The target is a lipoprotein from Taibaiella, and the sequence shown may be one domain of it.

Target sequence: MLNVKGSFIVFVAALSLASCQPTKDDYRKDFVKGCVNRYAKDSSVASVPGRKLVEEYCNCVGDNLNAQMDASQWRTFNKSDDTSMSKYQSYIRPCREDFERKKVLLPRE

Starting minibinder sequence: NASDRAEYERQLIDRVVELARPDEVGQRIENAMALYRLLFGDEPRAQRRFRRRLERRLREKAA

Predicted starting complex, target first:
């Protein structure tokens, strides 16, 4: 008689491997988290309105990049230096300009 | 709370008035309204009242 338990274990292992691969949305979430964290010690955005503005900015960039990239392109982007960012600059720049225009309106300390 | 909100509204208006230049005033108003909505949500009556206060202050500065 065949060992059904052995076949079952192999099948379960294959399913586990498939469920572990990051999606493009997972990369976007990690990008946004890292983006927000870069402002953690920036006093110019430390206020409640400032923190909300940083989140808006980081999500704007993350969403624009996620519309242009699949998971493989996200991995390449994450490994890249400043020169590969120029390729996506047209998607980032509107978010940054909007952020800067609103940032000057934040309350002074 | 209500006193914190009133303070932020004053600070936002004061900042726009401080930075206003004739060729930028429209953009400053729209950026202020976007920030107001981010802070306080989509409250149409409150937004209209705030915008009217802001525009009044800007007219006073221009006079």
């Amino acid at each position: 008689m065949l060992n059904v338990k052995g076949s079952f274990i192999v099948f379960v292992a294959a399913l586990s491997l498939a469920s572990c691969q990051p999606t493009k949305d997972d990369y976007r979430k990690d990008f946004v988290k890292g983006c927000v964290n870069r402002y953690a010690k920036d006093s110019s955005v430390a206020s409640v309105p400032g923190r909300k503005l940083v989140e808006e900015y980081c999500n704007c960039v993350g969403d624009n990049l996620n519309a242009q990239m699949d998971a493989s392109q996200w991995r390449t982007f994450n490994k890249s230096d400043d020169t590969s960012m120029s390729k996506y600059q047209s998607y980032i720049r509107p978010c940054r300009e909007d952020f800067e225009r609103k940032k000057v309106l934040l309350p002074r300390e | 709370n209500a006193s914190d909100r009133a303070e932020y509204e004053r600070q936002l208006i004061d900042r726009v008035v401080e930075l206003a230049r004739p060729d930028e005033v429209g953009q400053r108003i729209e950026n202020a309204m976007a920030l107001y909505r981010l802070l306080f949500g989509d409250e149409p009556r409150a937004q209209r009242r705030f915008r009217r206060r802001l525009e009044r202050r800007l007219r006073e500065k221009a006079a």

All structures and outcomes here come from computation, not from measurement.

## Mutant 1

The binder changes Y to F at position 8 and R to H at position 15, in helix 1, and N to I at position 31, in helix 2. Y8 rests against target P49 and P107, and N31 against target R101. R15 hydrogen-bonds to the backbone of target V104 and lies along L105, near the like-charged R108.

The modeled combination appears to impair binding severely, and the mutant has no reliable placement. Histidine may be too short to keep the hydrogen bond, though any of the mutations could be responsible.

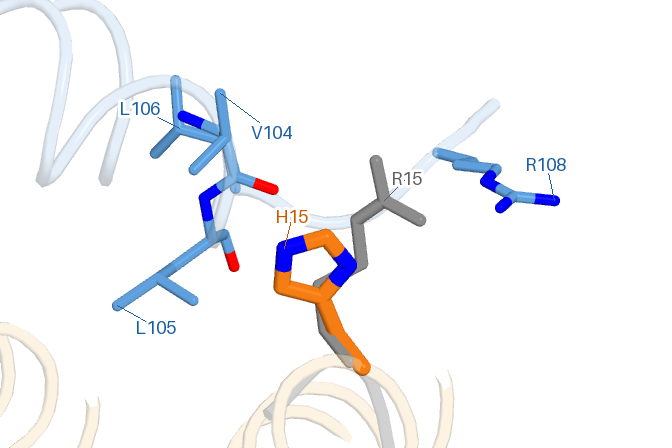
R to H at position 15, overlaid near target V104, L105 and R108, with the old side chain gray, the new one orange and the target blue. Here and below, any dashes link polar atoms that lie close in one sampled model; the description keeps to bonds found in a majority of the models.

## Mutant 2

The mutations are Q to H at position 11, E to K at position 18 and L to I at position 39. Q11 meets target P107, E18 forms a salt bridge with target R108, and L39 meets target P49.

Set against the working design, still the starting sequence, this mutant is a weaker predicted binder. H11 and I39 keep their proline contacts, and I39 adds a backbone hydrogen bond to target K52. K18 has no stable partner, making the charge reversal near target R108 the likeliest cost.

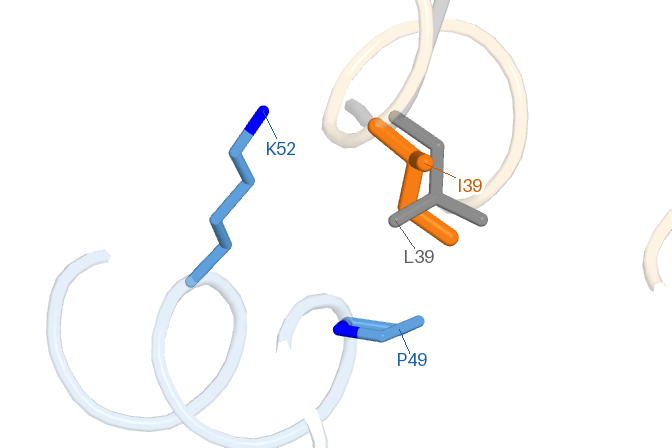
L to I at position 39, with target P49 and K52.

## Mutant 3

This mutant combines R to I at position 15, L to V at position 19 and L to G at position 35. R15 and L19 both engage target V104, while L35, in helix 2, touches target L105.

With these in place, the binder is predicted to fall far below the working design, and its position is uncertain. Isoleucine cannot form a side-chain hydrogen bond, and glycine removes a hydrophobic contact, so both are suspects.

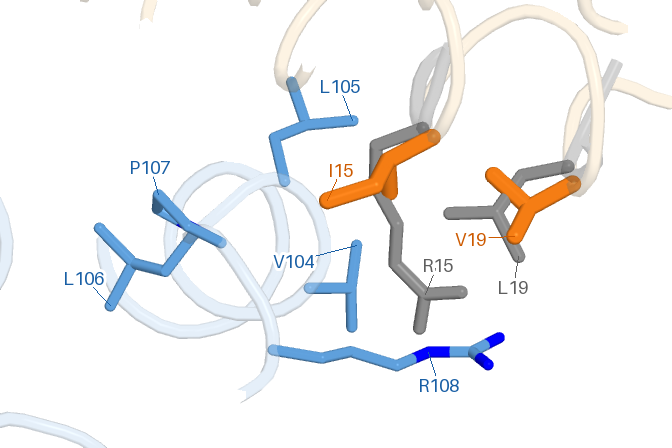
R to I at position 15 and L to V at position 19, overlaid beside target V104 through R108.

## Mutant 4

The only mutation is L to M at position 19, where the helix 1 leucine leans on target V104.

In the model, it appears to impair binding. M19 still meets target V104, so the contacts do not explain the loss. A longer, more flexible side chain may fit less well here.

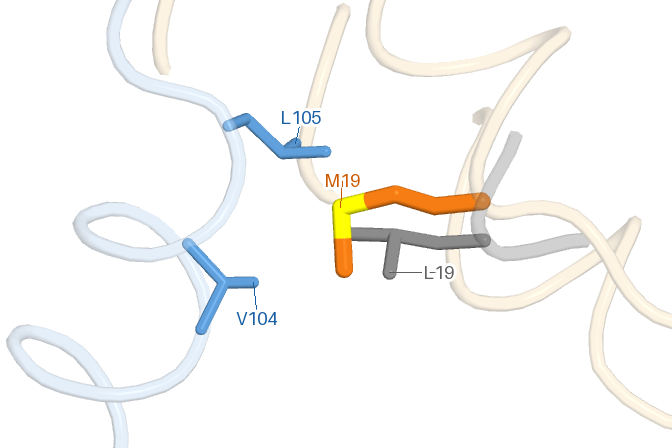
L to M at position 19, with target V104 and L105.

## Mutant 5

The binder takes Y to W at position 8, R to V at position 15 and L to E at position 39. Y8 and L39 share target P49, Y8 also reaches P107, and R15 bonds to the target backbone.

The mutant is a much weaker predicted binder than the working design. It docks differently, with W8 against target R38, V15 against target N37 and E39 salt-bridged to target R96. Losing the hydrogen bond while bringing a charge to a nonpolar contact may make the original site unfavorable.

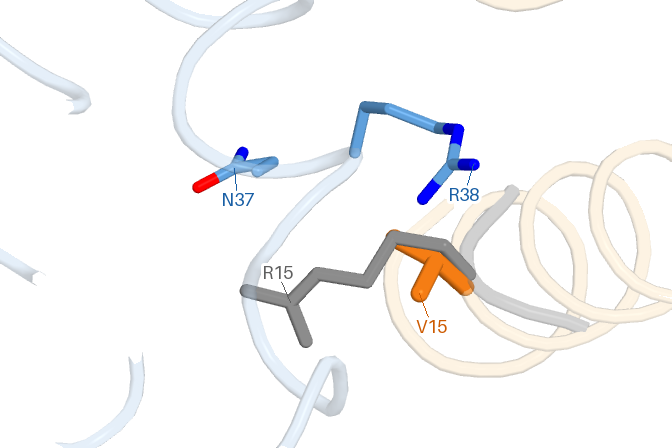
R to V at position 15, with the binders superimposed near target N37 and R38.

## Mutant 6

Here the mutation is L to F at position 19, again replacing the leucine beside target V104.

With phenylalanine in place, predicted binding drops far below that of the working design. Although larger, F19 only grazes target V104. Together with the methionine result, this suggests that the position tolerates extra length or bulk poorly.

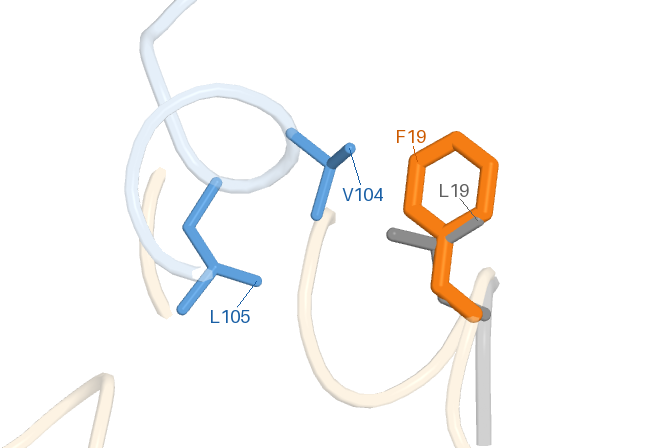
L to F at position 19, with target V104 and L105.

## Mutant 7

The mutations are L to G at position 19, A to F at position 32 and L to S at position 35. L19 contacts target V104. In helix 2, L35 sits against target L105, which A32 only brushes.

Modeled together, they appear to impair binding greatly, and no dependable complex emerges. Glycine and serine strip away hydrophobic surface, while phenylalanine may crowd target L105. These effects cannot be separated.

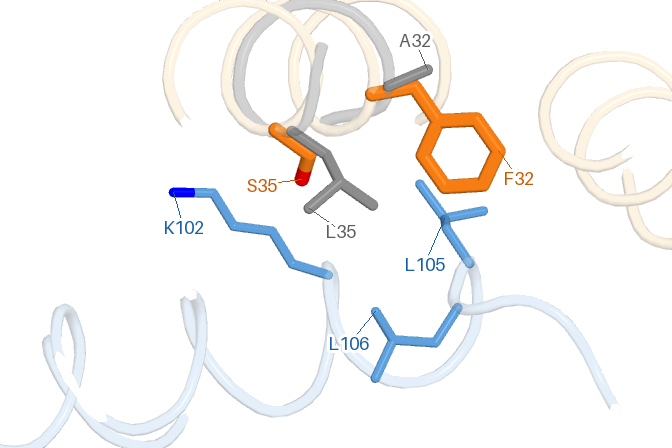
L to S at position 35 and A to F at position 32, overlaid near target K102, L105 and L106.

## Mutant 8

This mutant has Q to K at position 11, A to G at position 34 and L to V at position 38. Q11 touches target P107, A34 skims target K102, and L38 lies across K52, L53 and E56 on a target helix.

It is a stronger predicted binder and becomes the working design. K11 and G34 keep their predecessors' contacts, while V38 retains target K52 and E56. Binder L35 now reaches target L106, and L39 gains a backbone hydrogen bond to target K52. Smaller side chains may let helix 2 settle closer, though no mutation is tested alone.

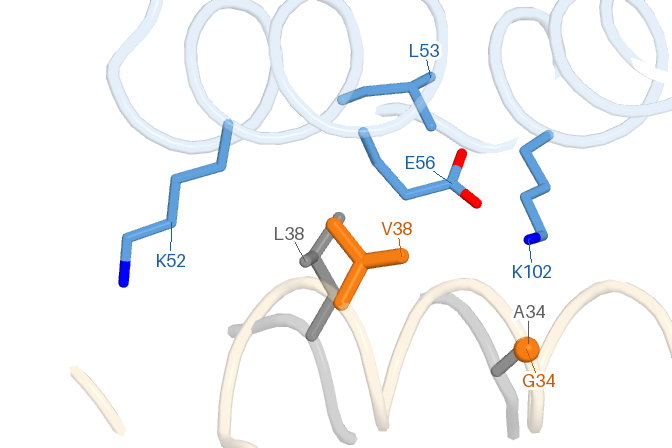
L to V at position 38 and A to G at position 34, with target K52, L53, E56 and K102.

## Mutant 9

The single mutation is V to A at position 16, in helix 1, where valine presses against target L105.

With alanine there, the binder is predicted to underperform the working design. A16 hardly reaches target L105, so the valine's methyl groups probably supply useful hydrophobic packing.

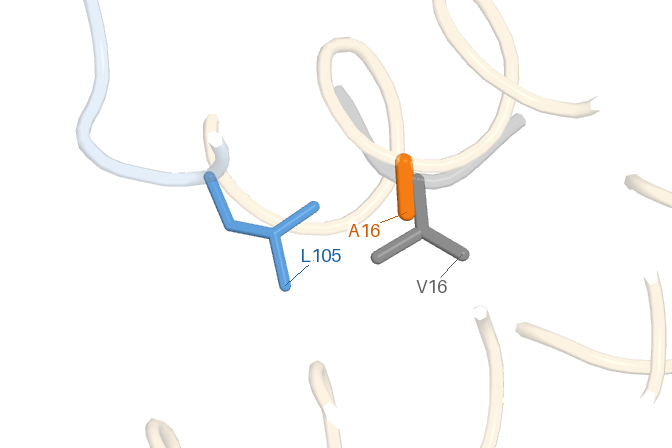
V to A at position 16, with target L105.

## Mutant 10

The binder changes L to Q at position 12, V to P at position 16 and G to A at position 34. V16 contacts target L105, which L12 now touches only lightly, and G34 skims target K102.

The modeled set appears to impair binding sharply, leaving the binding mode unresolved. Proline is the main suspect, since it interrupts a helix's backbone hydrogen bonding, but a polar glutamine near target L105 may contribute.

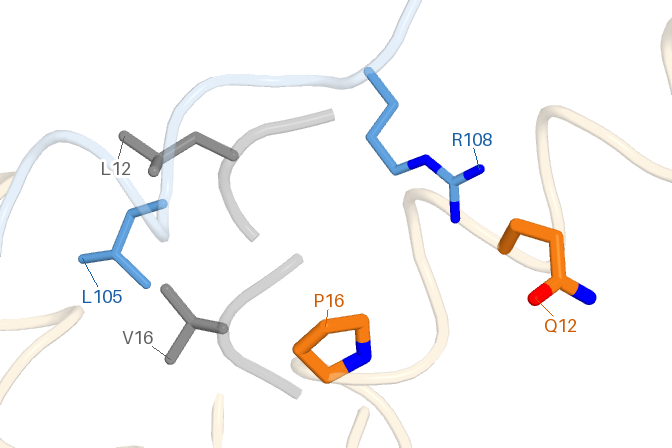
V to P at position 16 and L to Q at position 12, overlaid near target L105 and R108.

## Mutant 11

The mutations are Y to H at position 8, L to V at position 12 and A to Y at position 32. Y8 rests on target P49, while L12 and A32 are at the fringe of target L105.

Against the working design, this is a far weaker predicted binder, with no trustworthy placement. Histidine offers the proline a smaller, more polar ring, and tyrosine may not fit in alanine's space. Either could matter.

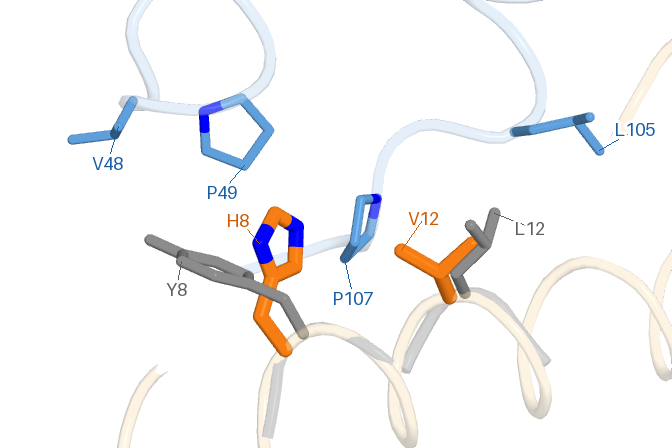
Y to H at position 8 and L to V at position 12, overlaid near target P49, L105 and P107.

## Mutant 12

The mutation is F to L at position 40, a helix 2 residue with no persistent target contact.

With it in place, the binder is expected to underperform the working design. L40 also stays clear of the target, but binder L35 gains target L53 and binder L39 loses its backbone hydrogen bond to target K52. The phenylalanine may help hold its neighbor in position.

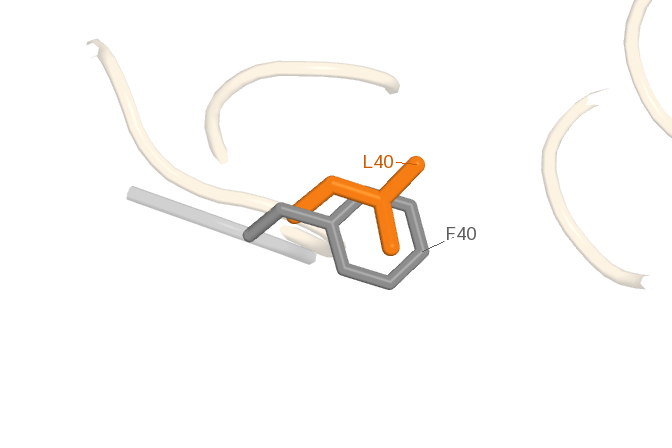
F to L at position 40, with no target residue close enough to draw.

## Mutant 13

This mutant combines L to M at position 12, R to Q at position 15 and L to D at position 39. L12 grazes target L105, and R15 bonds to the backbone of target V104. L39 meets target P49 and K52, with a backbone hydrogen bond to the latter.

In the model, binding appears badly impaired, and the binder cannot be placed with confidence. Glutamine can donate hydrogen bonds but lacks arginine's reach, and aspartate is a poor partner for proline. Both are plausible causes.

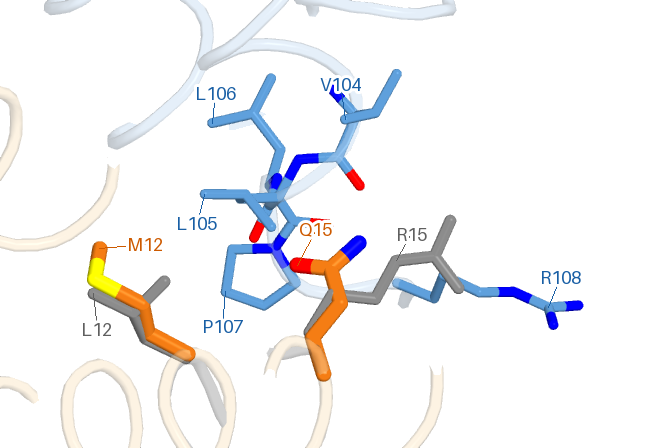
R to Q at position 15 and L to M at position 12, overlaid beside target V104 through R108.

## Mutant 14

The binder takes K to E at position 11, R to L at position 15 and L to Y at position 35. K11 touches target P107, R15 engages target V104 and L105, and L35 nestles among target K102, L105 and L106.

The mutant is a much weaker predicted binder than the working design, and its docking is uncertain. Leucine cannot replace the arginine's hydrogen bond, and tyrosine may overfill the space around position 35.

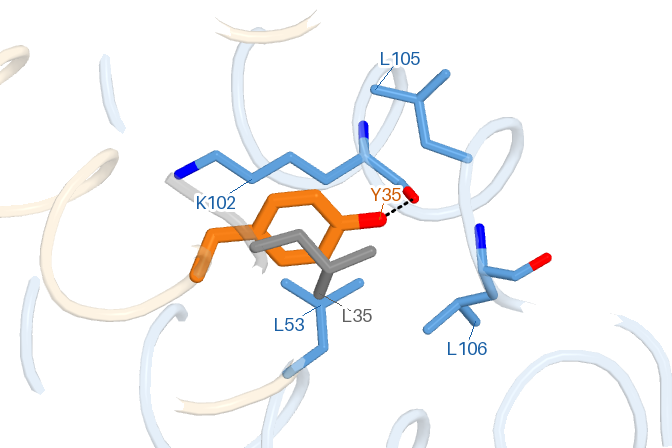
L to Y at position 35, with target L53, K102, L105 and L106.

## Mutant 15

The only mutation is D to A at position 4, early in helix 1, where aspartate has no lasting contact with the target.

With alanine in place, the binder is predicted to outbind the working design, and so replaces it. A4 is also out of contact, but binder L12 gains target P107 and binder L35 gains target L53. The effect seems indirect, perhaps arising from alanine's helical preference or the removed charge.

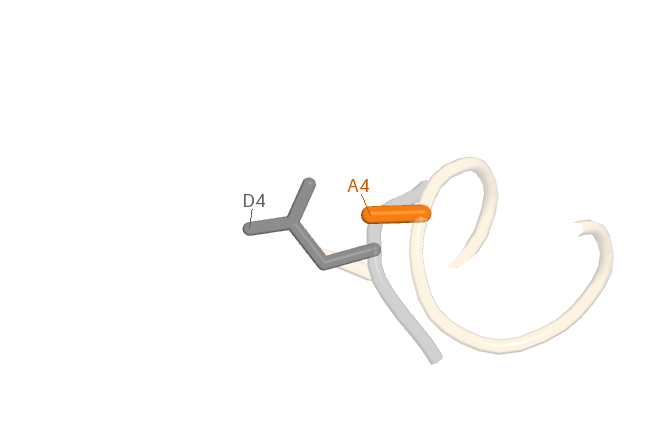
D to A at position 4, with no target residue close enough to draw.

## Mutant 16

The mutations are K to L at position 11, L to N at position 19 and L to I at position 39. K11 contacts target P107, L19 contacts target V104, and L39 contacts target P49 and K52.

Modeled together, they appear to leave binding about the same, and the working design stays. L11 keeps target P107, I39 keeps target P49 and the backbone hydrogen bond, and N19 drops out of contact. Packing at position 19 may be dispensable, unless the other mutations compensate.

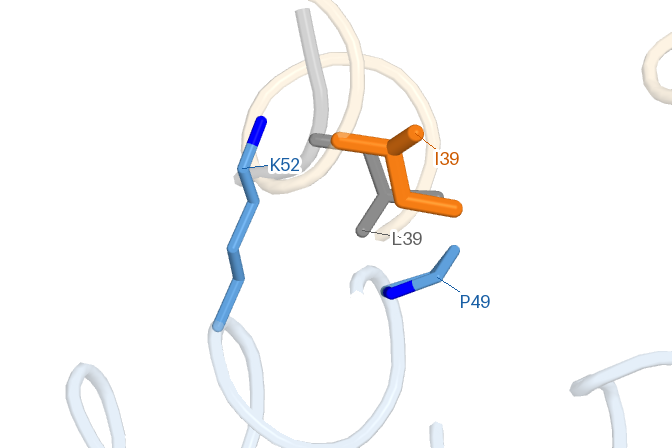
L to I at position 39, with target P49 and K52.

## Mutant 17

The mutation is Q to E at position 27, in helix 2, where glutamine now only brushes target R101.

Set against the working design, the mutant is a weaker predicted binder. Despite the complementary charge, E27 remains marginal to target R101 and forms no salt bridge. The contacts leave the decline unexplained.

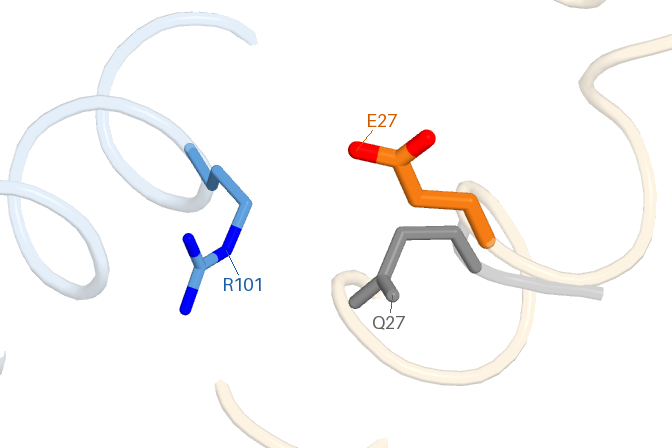
Q to E at position 27, with target R101.

## Mutant 18

This mutant carries L to M at position 12, L to V at position 19 and Q to E at position 27. L12 meets target L105 and P107, L19 meets target V104, and Q27 skims target R101.

With these in place, the binder is predicted to outbind the working design and takes its place. M12 keeps target P107, V19 just reaches target L105, E27 stays peripheral, and binder V38 loses target K52. The contacts do not account for the gain. Since E27 alone is unfavorable, the benefit probably involves M12, V19 or the combination.

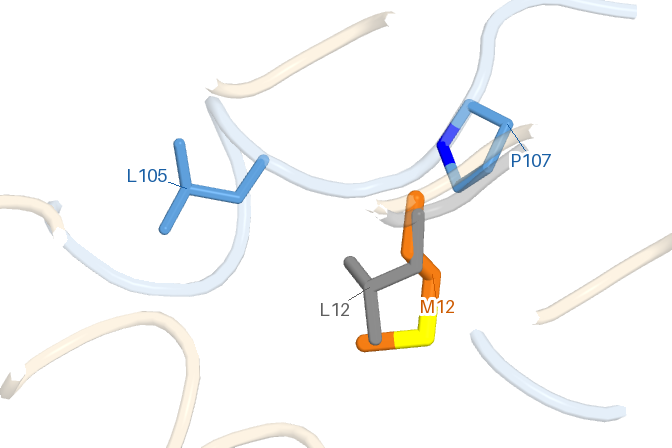
L to M at position 12, with target L105 and P107.

## What the predictions favor

The best design is mutant 18, which carries forward the mutations of mutants 8 and 15. It is predicted to bind far better than the starting design, with a confidently modeled interface.

Final sequence: NASARAEYERKMIDRVVEVARPDEVGERIENAMGLYRVLFGDEPRAQRRFRRRLERRLREKAA

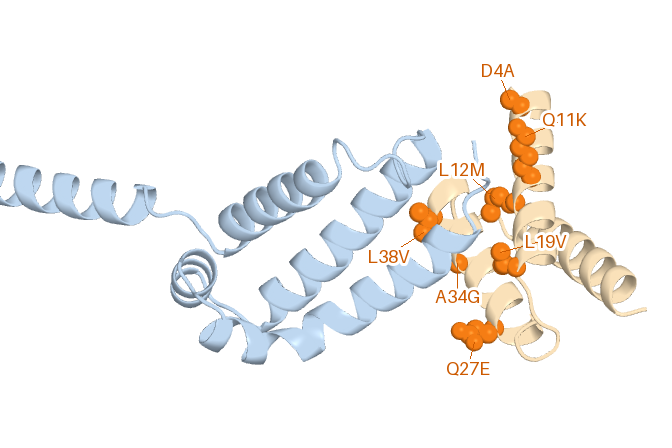
The final complex, with the target pale blue, the binder pale orange and side chains that differ from the start as orange spheres.

The predictions favor nonpolar packing around target L105, L106 and P107 and along the helix bearing P49, L53 and E56. On binder helix 1, Y8 lies against both prolines, K11 and M12 meet target P107, and position 16 needs more than alanine to cover target L105. Binder R15 hydrogen-bonds to the target V104 backbone, and E18 pairs with target R108. Both are worth keeping: every mutant lacking R15 fares far worse, although none changes it alone.

On binder helix 2, the models favor leucine at position 35, among target L53, K102, L105 and L106, with N31 against target R101. Small residues at 34 and 38 do well as part of a set. Position 39 suits leucine or isoleucine against target P49, with its backbone bonded to target K52. Away from the interface, binder A4 and F40 each outperform the alternative tested.

The clearest things to avoid are methionine or phenylalanine at binder position 19, alanine at 16, and glutamate at 27 on its own. Evidence from combined mutations also argues against proline at 16, lysine at 18, aromatics at 32, acids at 39, and very small or aromatic residues at 35.